Q: The target is hemagglutinin from Pseudomonas aeruginosa.

Target sequence: GGALVNTGAARLASGGGLLLRSASVDNRGGKLVSQGLLEISAGSLDNSASGTLASQADMSLRLVGGALRNQQDGLIFSQAGALEVQAGSLDNRQGTLQAQGDNRLRIGGALDNQGGRLDSRAGNLDLQSGSLDNGAGGVLNSAKGWLTLVTGLFDNSAGVTQAQSLEIRAGQGVRNQQGHLSALGGDN

Starting minibinder: DDDLDVEIEIEELPNNKVKLTLRITLASGRVYTFNFLFIANDEDDYEEELKHFRKFAPKLIDAVRGQ

Predicted structure:
């Protein structure tokens, strides 16, 4: 497999679905936009430095043990569907992953969400990782559903974690120095 | 000067939730919608969420332009 390079403000758009399979995807500063399902299967995906992945429907990112880079204002946005990510690591510092439905992240190693945002507007935020750093103003949000987290060390210091309900299993502990960690209860 | 129609709506919901809707209608009639739903417990929370919206809304508009 080869590399797909969509950088320098390049646009790749589909009025239907968009399915990409390659060894790697470099979308730094680029725009991948789909009205239908947006599915990427690759060894790695770099959506950092203002890259944009947007779908009006479901989005699935399947990285075979590789890195998902979404730092420096990367945006991954599923407007009306679910977002599903499988990766070896996720760097989401100052980046955003957002879905209408379930937002499910299965990260083998480190999930760095410092200053970043992981959000589900109407569904659950379901996170599994080797570690999760939500410090430095990171946001984990599920306004109408559950946040479910299984990880090693969960650091929410100076971060915000909010959901209707929370289930957190952190085998290496939780840090919450000057953090906000709340279960809001009912949807009224 | 392009042929986009951009609408922004703000709706305050129970339990300190706020919904911002960015609706972009292209000259072709194709519509893209991007909702931002957040929880604002105080004025500082609200301002940070508006800052987030202002950062990404132009990027979304530009991403769909020309389709």
């Amino acid at each position: 497999g080869g590399a797909l390079v969509n950088t320098g403000a390049a646009r790749l758009a589909s009025g239907g679905g968009l399915l990409l399979r390659s060894a790697s995807v470099d979308n730094r500063g680029g725009k991948l936009v789909s009205q239908g399902l947006l599915e990427i299967s690759a060894g790695s995906l770099d959506n950092s430095a203002s890259g944009t992945l947007a779908s009006q429907a479901d989005m699935s990112l399947r990285l075979v043990g590789g890195a998902l880079r979404n730092q420096q204002d990367g945006l991954i946005f599923s407007q009306a569907g679910a977002l599903e990510v499988q990766a070896g690591s996720l760097d989401n510092r100052q980046g955003t992953l957002q879905a209408q439905g379930d937002n499910r992240l299965r990260i083998g190693g480190a999930l760095d969400n410092q200053g970043g945002r992981l959000d589900s507007r109407a569904g659950n935020l379901d996170l599994q990782s080797g570690s999760l750093d939500n410090g430095a103003g990171g946001v984990l949000n599920s306004a109408k559903g559950w946040l479910t987290l299984v990880t090693g060390l969960f650091d929410n210091s100076a971060g915000v974690t909010q959901a209707q309900s929370l289930e957190i299993r952190a085998g290496q502990g939780v840090r919450n120095q000057q953090g906000h960690l709340s279960a809001l209860g009912g949807d009224n | 000067d392009d042929d986009l129609d951009v609408e922004i709506e703000i709706e305050e919901l129970p339990n300190n939730k706020v919904k911002l809707t960015l609706r972009i209608t292209l000259a072709s009639g194709r519509v893209y919608t991007f909702n931002f739903l957040f929880i604002a417990n105080d004025e500082d929370d609200y301002e940070e969420e508006l800052k987030h919206f202002r950062k990404f809304a132009p990027k979304l508009i530009d991403a769909v332009r020309g389709q």

Every structure and every effect on binding described here is computed rather than measured.

How does the binder mutation Lys17Glu fare?

A: It ranks worse than the starting design, which remains the reference. Lys17, on the binder's second strand, rests against target Ala143 and hydrogen-bonds to its backbone. The mutant has no reliable pose, but glutamate's inability to donate that bond may explain the setback.

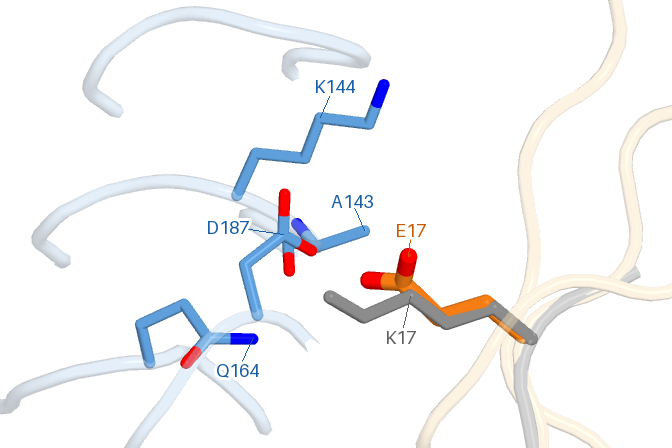
Lys17Glu is overlaid on the reference pose near target Ala143 and Lys144, with the old side chain gray, the new one orange and target residues blue. Dashes in these pictures mark polar contacts in a single prediction; the discussion ignores those that don't recur across predictions.

Q: What about Ile39Glu, on the third strand?

A: That is computed to be highly unfavorable. Ile39 lies against target Gln162 and Leu184, and with glutamate the binder cannot be placed with confidence. Putting a charge against leucine probably costs too much in lost hydration.

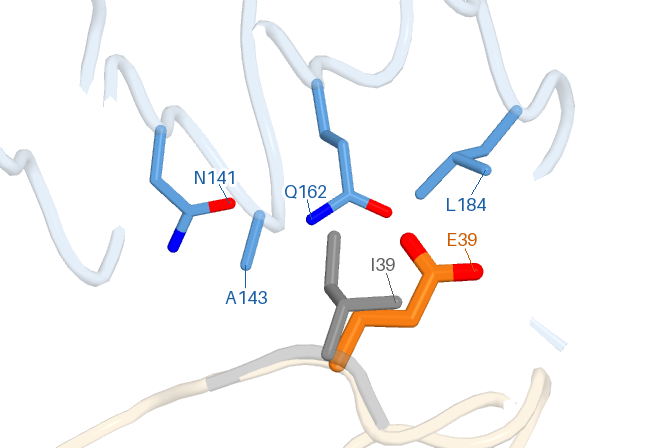
Ile39Glu is superimposed on the reference pose beside target Gln162 and Leu184.

Q: And His52Leu, in the helix?

A: It ranks far worse. His52 touches target Thr96 and Arg117 and hydrogen-bonds to the arginine. The mutant's placement is uncertain, though leucine plausibly falls short because it offers neither the flat ring nor its polar nitrogens.

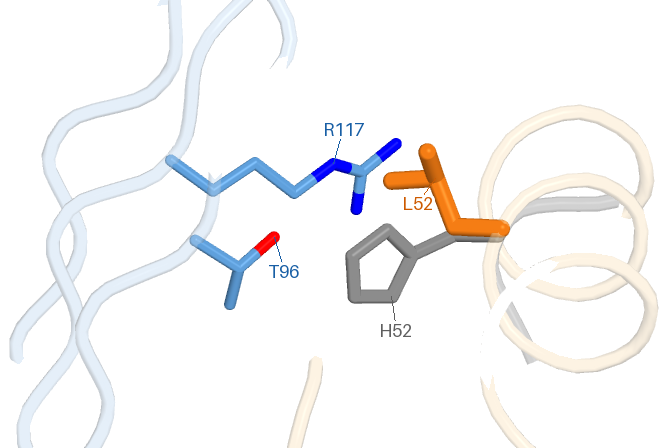
His52Leu is laid onto the reference pose with target Thr96 and Arg117.

Q: What happens with Asn15Gly and Asn35Thr together?

A: The pair is predicted to boost binding and becomes the reference. In a binder loop, Gly15 gives up the contact and hydrogen bond that Asn15 makes with target Asn188. On the third strand, Thr35 preserves asparagine's backbone hydrogen bonds to target Gln79 and Arg121 and its side-chain bond to Gln79, while packing only against Arg121. Binder Lys17 also stops leaning on target Ala143. Threonine suits strands and glycine suits turns, but this comparison cannot separate their effects.

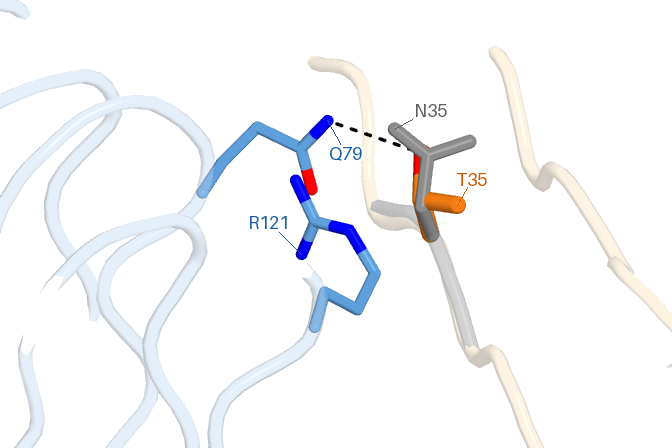
Asn35Thr appears with target Gln79 and Arg121.

Q: From there, how do Lys17Glu and Thr35Asn do in combination?

A: They are far inferior by the score. In the reference, Lys17 hydrogen-bonds to the backbone of target Ala143, and Thr35 bonds to target Gln79 and Arg121. No dependable arrangement emerges for the mutant, and either mutation could be responsible.

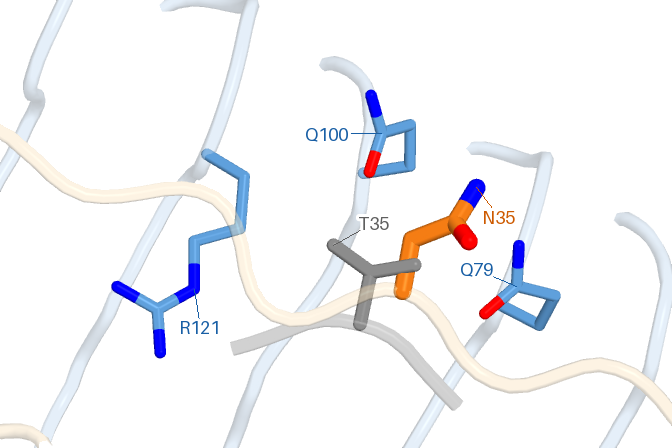
Thr35Asn is shown among target Gln79, Gln100 and Arg121.

Q: What does Lys55Tyr do in the helix?

A: It is predicted to diminish binding sharply. Lys55 sits against target Asp73 in a salt bridge, whereas Tyr55 finds no lasting contact and the binder adopts a different pose. That charge pair likely helps position the helix.

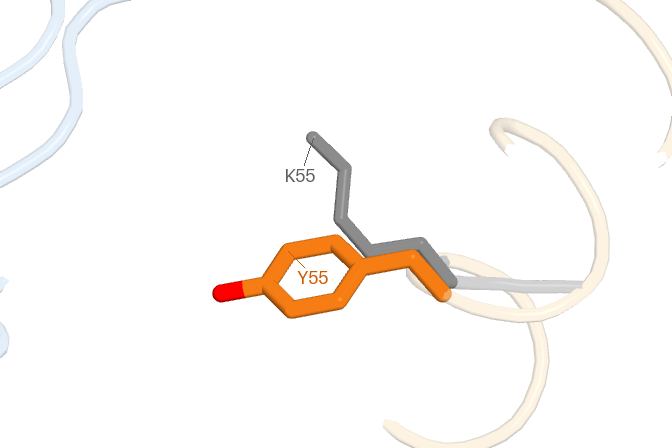
Lys55Tyr is shown with the old binder laid onto the new pose and no target residue near enough to draw.

Q: How about Thr35Asn alone?

A: It ranks far worse, so threonine matters, at least alongside Gly15. Asn35 retains the hydrogen bonds to target Gln79 and Arg121, its packing shifts from Arg121 to Gln79, and binder Phe56 gains contact with target Thr96. These small changes hardly explain the drop. Threonine's branched side chain may simply hold the strand in shape better.

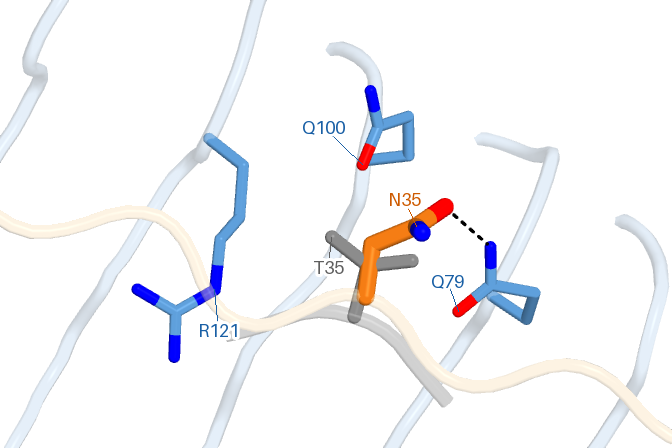
The single mutation Thr35Asn is drawn with target Gln79, Gln100 and Arg121.

Q: What comes of Arg30Leu with Asp62Gly?

A: The mutant ranks about the same, and neither mutation is kept. On the third strand, Leu30 touches target Gln35 as arginine does. In the helix, Asp62 forms salt bridges with target Arg11 and Lys31 and a backbone hydrogen bond to Arg11, while Gly62 only grazes Lys31. Those bridges may add little, or leucine may offset their loss.

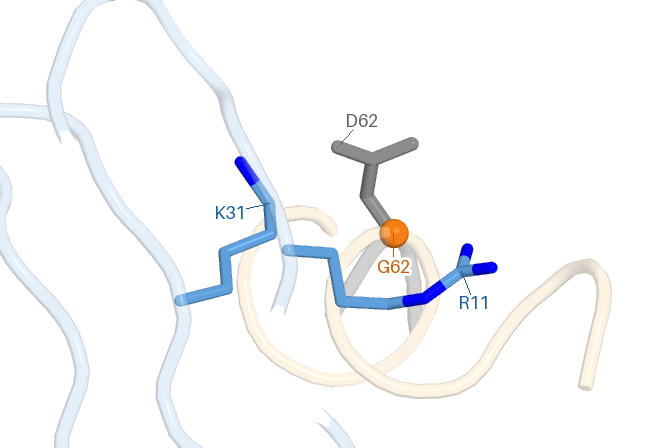
Asp62Gly is seen beside target Arg11 and Lys31.

Q: And Thr35Trp?

A: It is computed to be strongly unfavorable. Thr35 hydrogen-bonds to target Gln79 and Arg121, and with tryptophan the binding geometry is unresolved. The large ring probably does not fit here, consistent with a preference for a compact, strand-favoring residue.

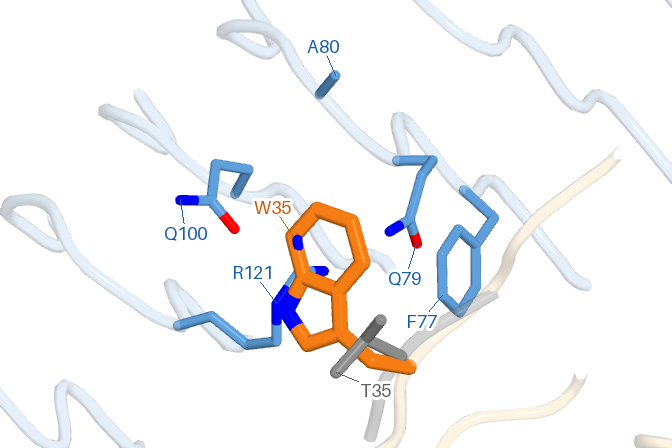
Thr35Trp is overlaid on the reference pose near target Phe77, Gln79, Gln100 and Arg121.

Q: How does His52Lys compare with the reference?

A: It is far inferior by the score and yields no trustworthy pose. Histidine sits beside target Arg117, where lysine's positive charge would probably be repelled. Since leucine also fares badly, the site seems to prefer a side chain that is polar but can stay neutral.

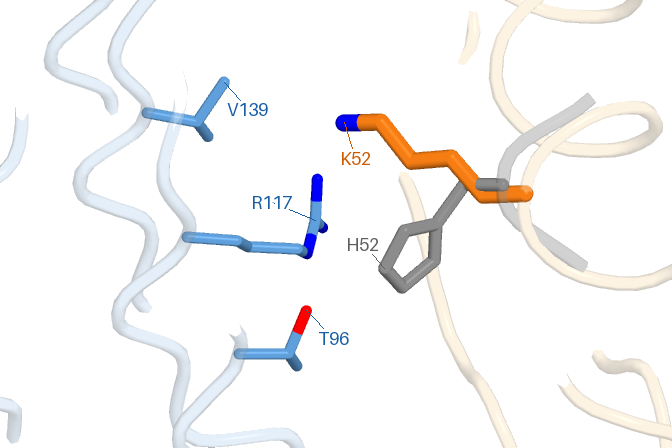
His52Lys appears with target Thr96, Arg117 and Val139.

Q: What about Tyr32Thr plus Thr33Ile, both on the third strand?

A: Together they rank far worse. Tyr32 lies across target Val33, Gln35 and Gln56, while binder Thr33 touches target Gln79 and bonds through its own backbone to Gln56. The new contacts cannot be assigned reliably. Losing the broad aromatic ring is a plausible cause, but isoleucine may share the blame.

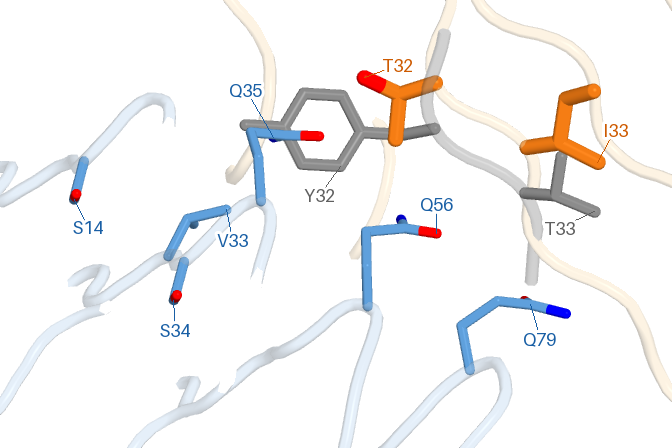
Tyr32Thr and Thr33Ile are drawn with target Val33, Gln35, Gln56 and Gln79.

Q: How does Ile39Glu fare with Gly15 and Thr35 in place?

A: Again it is predicted to diminish binding greatly, leaving the pose in doubt. Here Ile39 only brushes target Asn141, Gln162 and Leu184, so lost packing explains little. The cost may come from the added charge or from glutamate's weaker preference for strands.

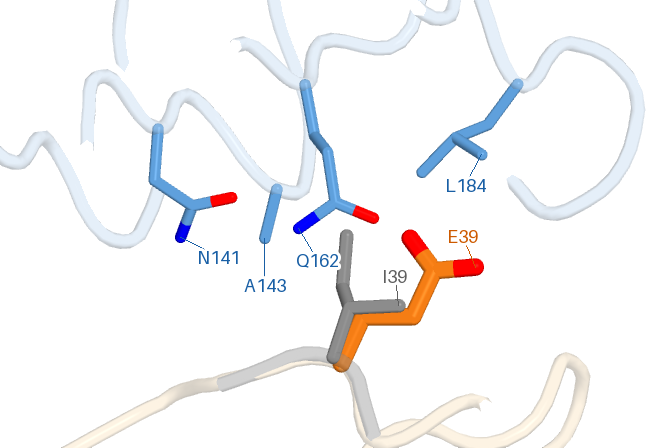
Ile39Glu is laid onto the reference pose near target Asn141, Gln162 and Leu184.

Q: What is the effect of Phe56Val, in the helix?

A: It ranks far better and becomes the reference. Phe56 contacts target Asp73 and Leu75, whereas Val56 nestles against Leu75 and Phe77. The smaller side chain may let the binder settle more snugly on this hydrophobic patch.

Contacts shift elsewhere too. Binder Phe36 reaches target Gln98, and binder Thr35 trades its packing and backbone bond with target Arg121 for contact with Gln100. Binder Thr33 leaves target Gln79, and binder Lys17 comes near the like charge of target Lys144.

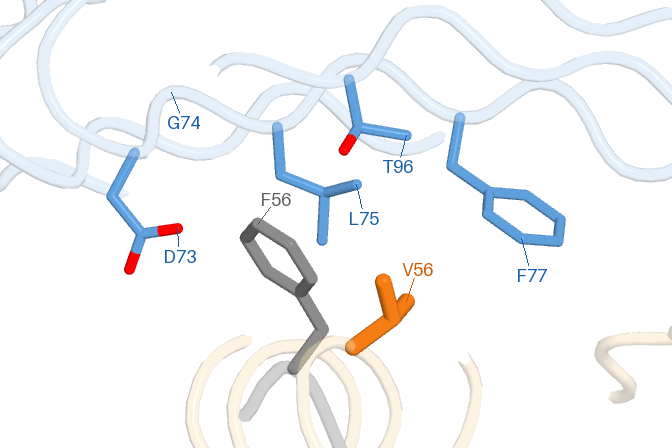
Phe56Val is shown with target Asp73, Leu75, Phe77 and Thr96.

Q: And Phe34Asp, on the third strand?

A: That is computed to be very unfavorable. Phe34 covers target Ala54 and Phe77, and the mutant has no well-defined placement. Aspartate would presumably remove that hydrophobic packing and set a charge against a nonpolar surface.

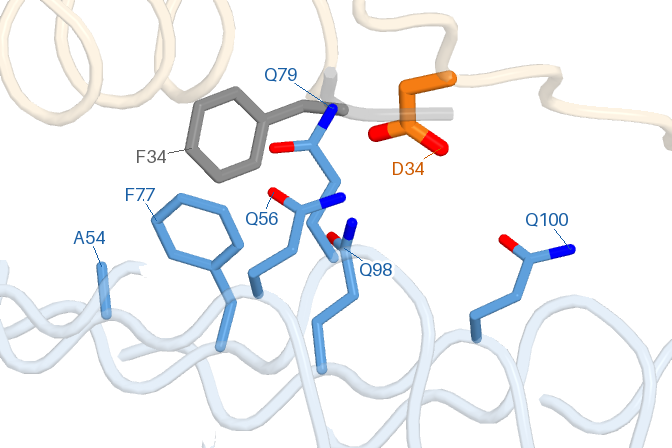
Phe34Asp is seen near target Ala54, Gln56, Phe77 and Gln79.

Q: What does Lys17Glu do in the reference carrying Val56?

A: Here it is superior by the score and is carried forward. Lys17 now sits against target Lys144, and Glu17 keeps that contact while replacing the like-charge pairing with a salt bridge. Binder Arg65 also moves near target Arg11, another like charge. The contrast with the earlier Lys17Glu mutants probably reflects the neighbor: the backbone of Ala143 suits a hydrogen-bond donor, while Lys144 suits an acid.

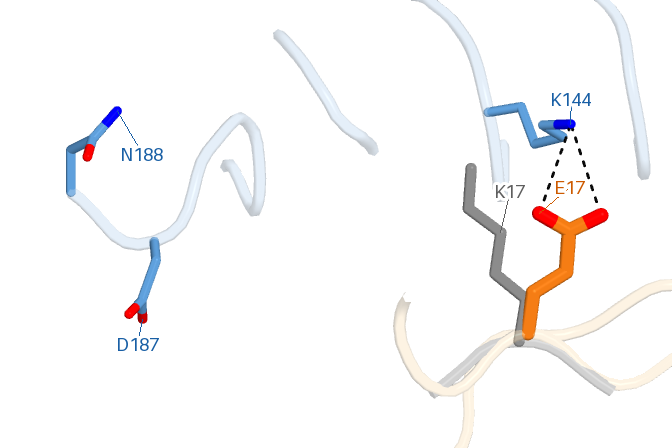
Lys17Glu appears beside target Lys144, Asp187 and Asn188.

Q: How about Glu47Lys, in the helix?

A: It is computed to be roughly neutral, so the reference stands. Neither side chain makes persistent contact with the target, which probably explains why reversing the charge matters so little.

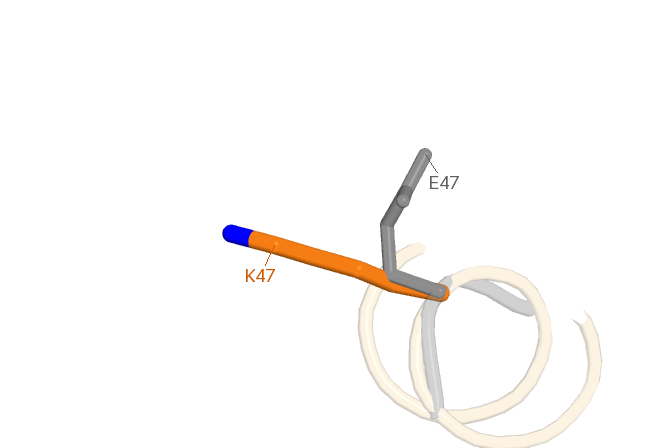
Glu47Lys is shown with no target residue close enough to draw.

Q: Which design ranks best overall?

A: The one carrying Asn15Gly, Lys17Glu, Asn35Thr and Phe56Val. It ranks far better than the start, and its interface is predicted with confidence.

Its sequence: DDDLDVEIEIEELPGNEVKLTLRITLASGRVYTFTFLFIANDEDDYEEELKHFRKVAPKLIDAVRGQ

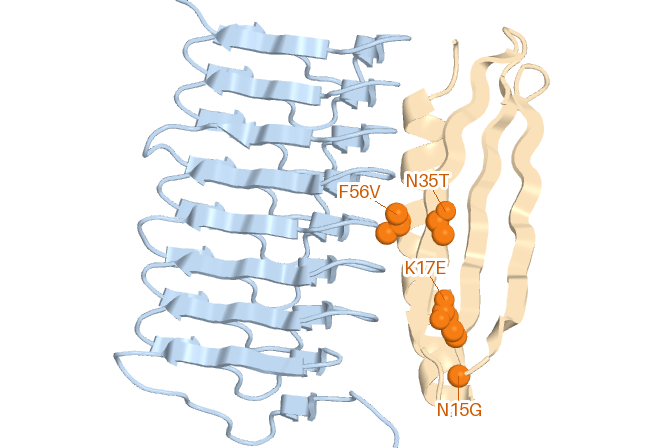
The whole final complex shows the target in pale blue and the binder in pale orange, with side chains that differ from the start as orange spheres.

Q: What does this target want from a binder?

A: The predictions favor a binder strand whose backbone hydrogen-bonds to target Gln35, Gln56, Gln79 and Arg121. Along it, they favor compact threonine at 35, hydrophobic Phe34 over target Ala54 and Phe77, nonpolar Ile39, and probably aromatic Tyr32.

In the binder's helix, they favor a small hydrophobic residue at 56 against target Leu75, histidine at 52 beside target Arg117 and Gln98, and a positive charge at 55 for target Asp73. An acid at binder position 17 is favored only where it faces target Lys144.

They argue against acids at binder positions 34 and 39, asparagine or tryptophan at 35, leucine or lysine at 52, tyrosine at 55 and bulky phenylalanine at 56.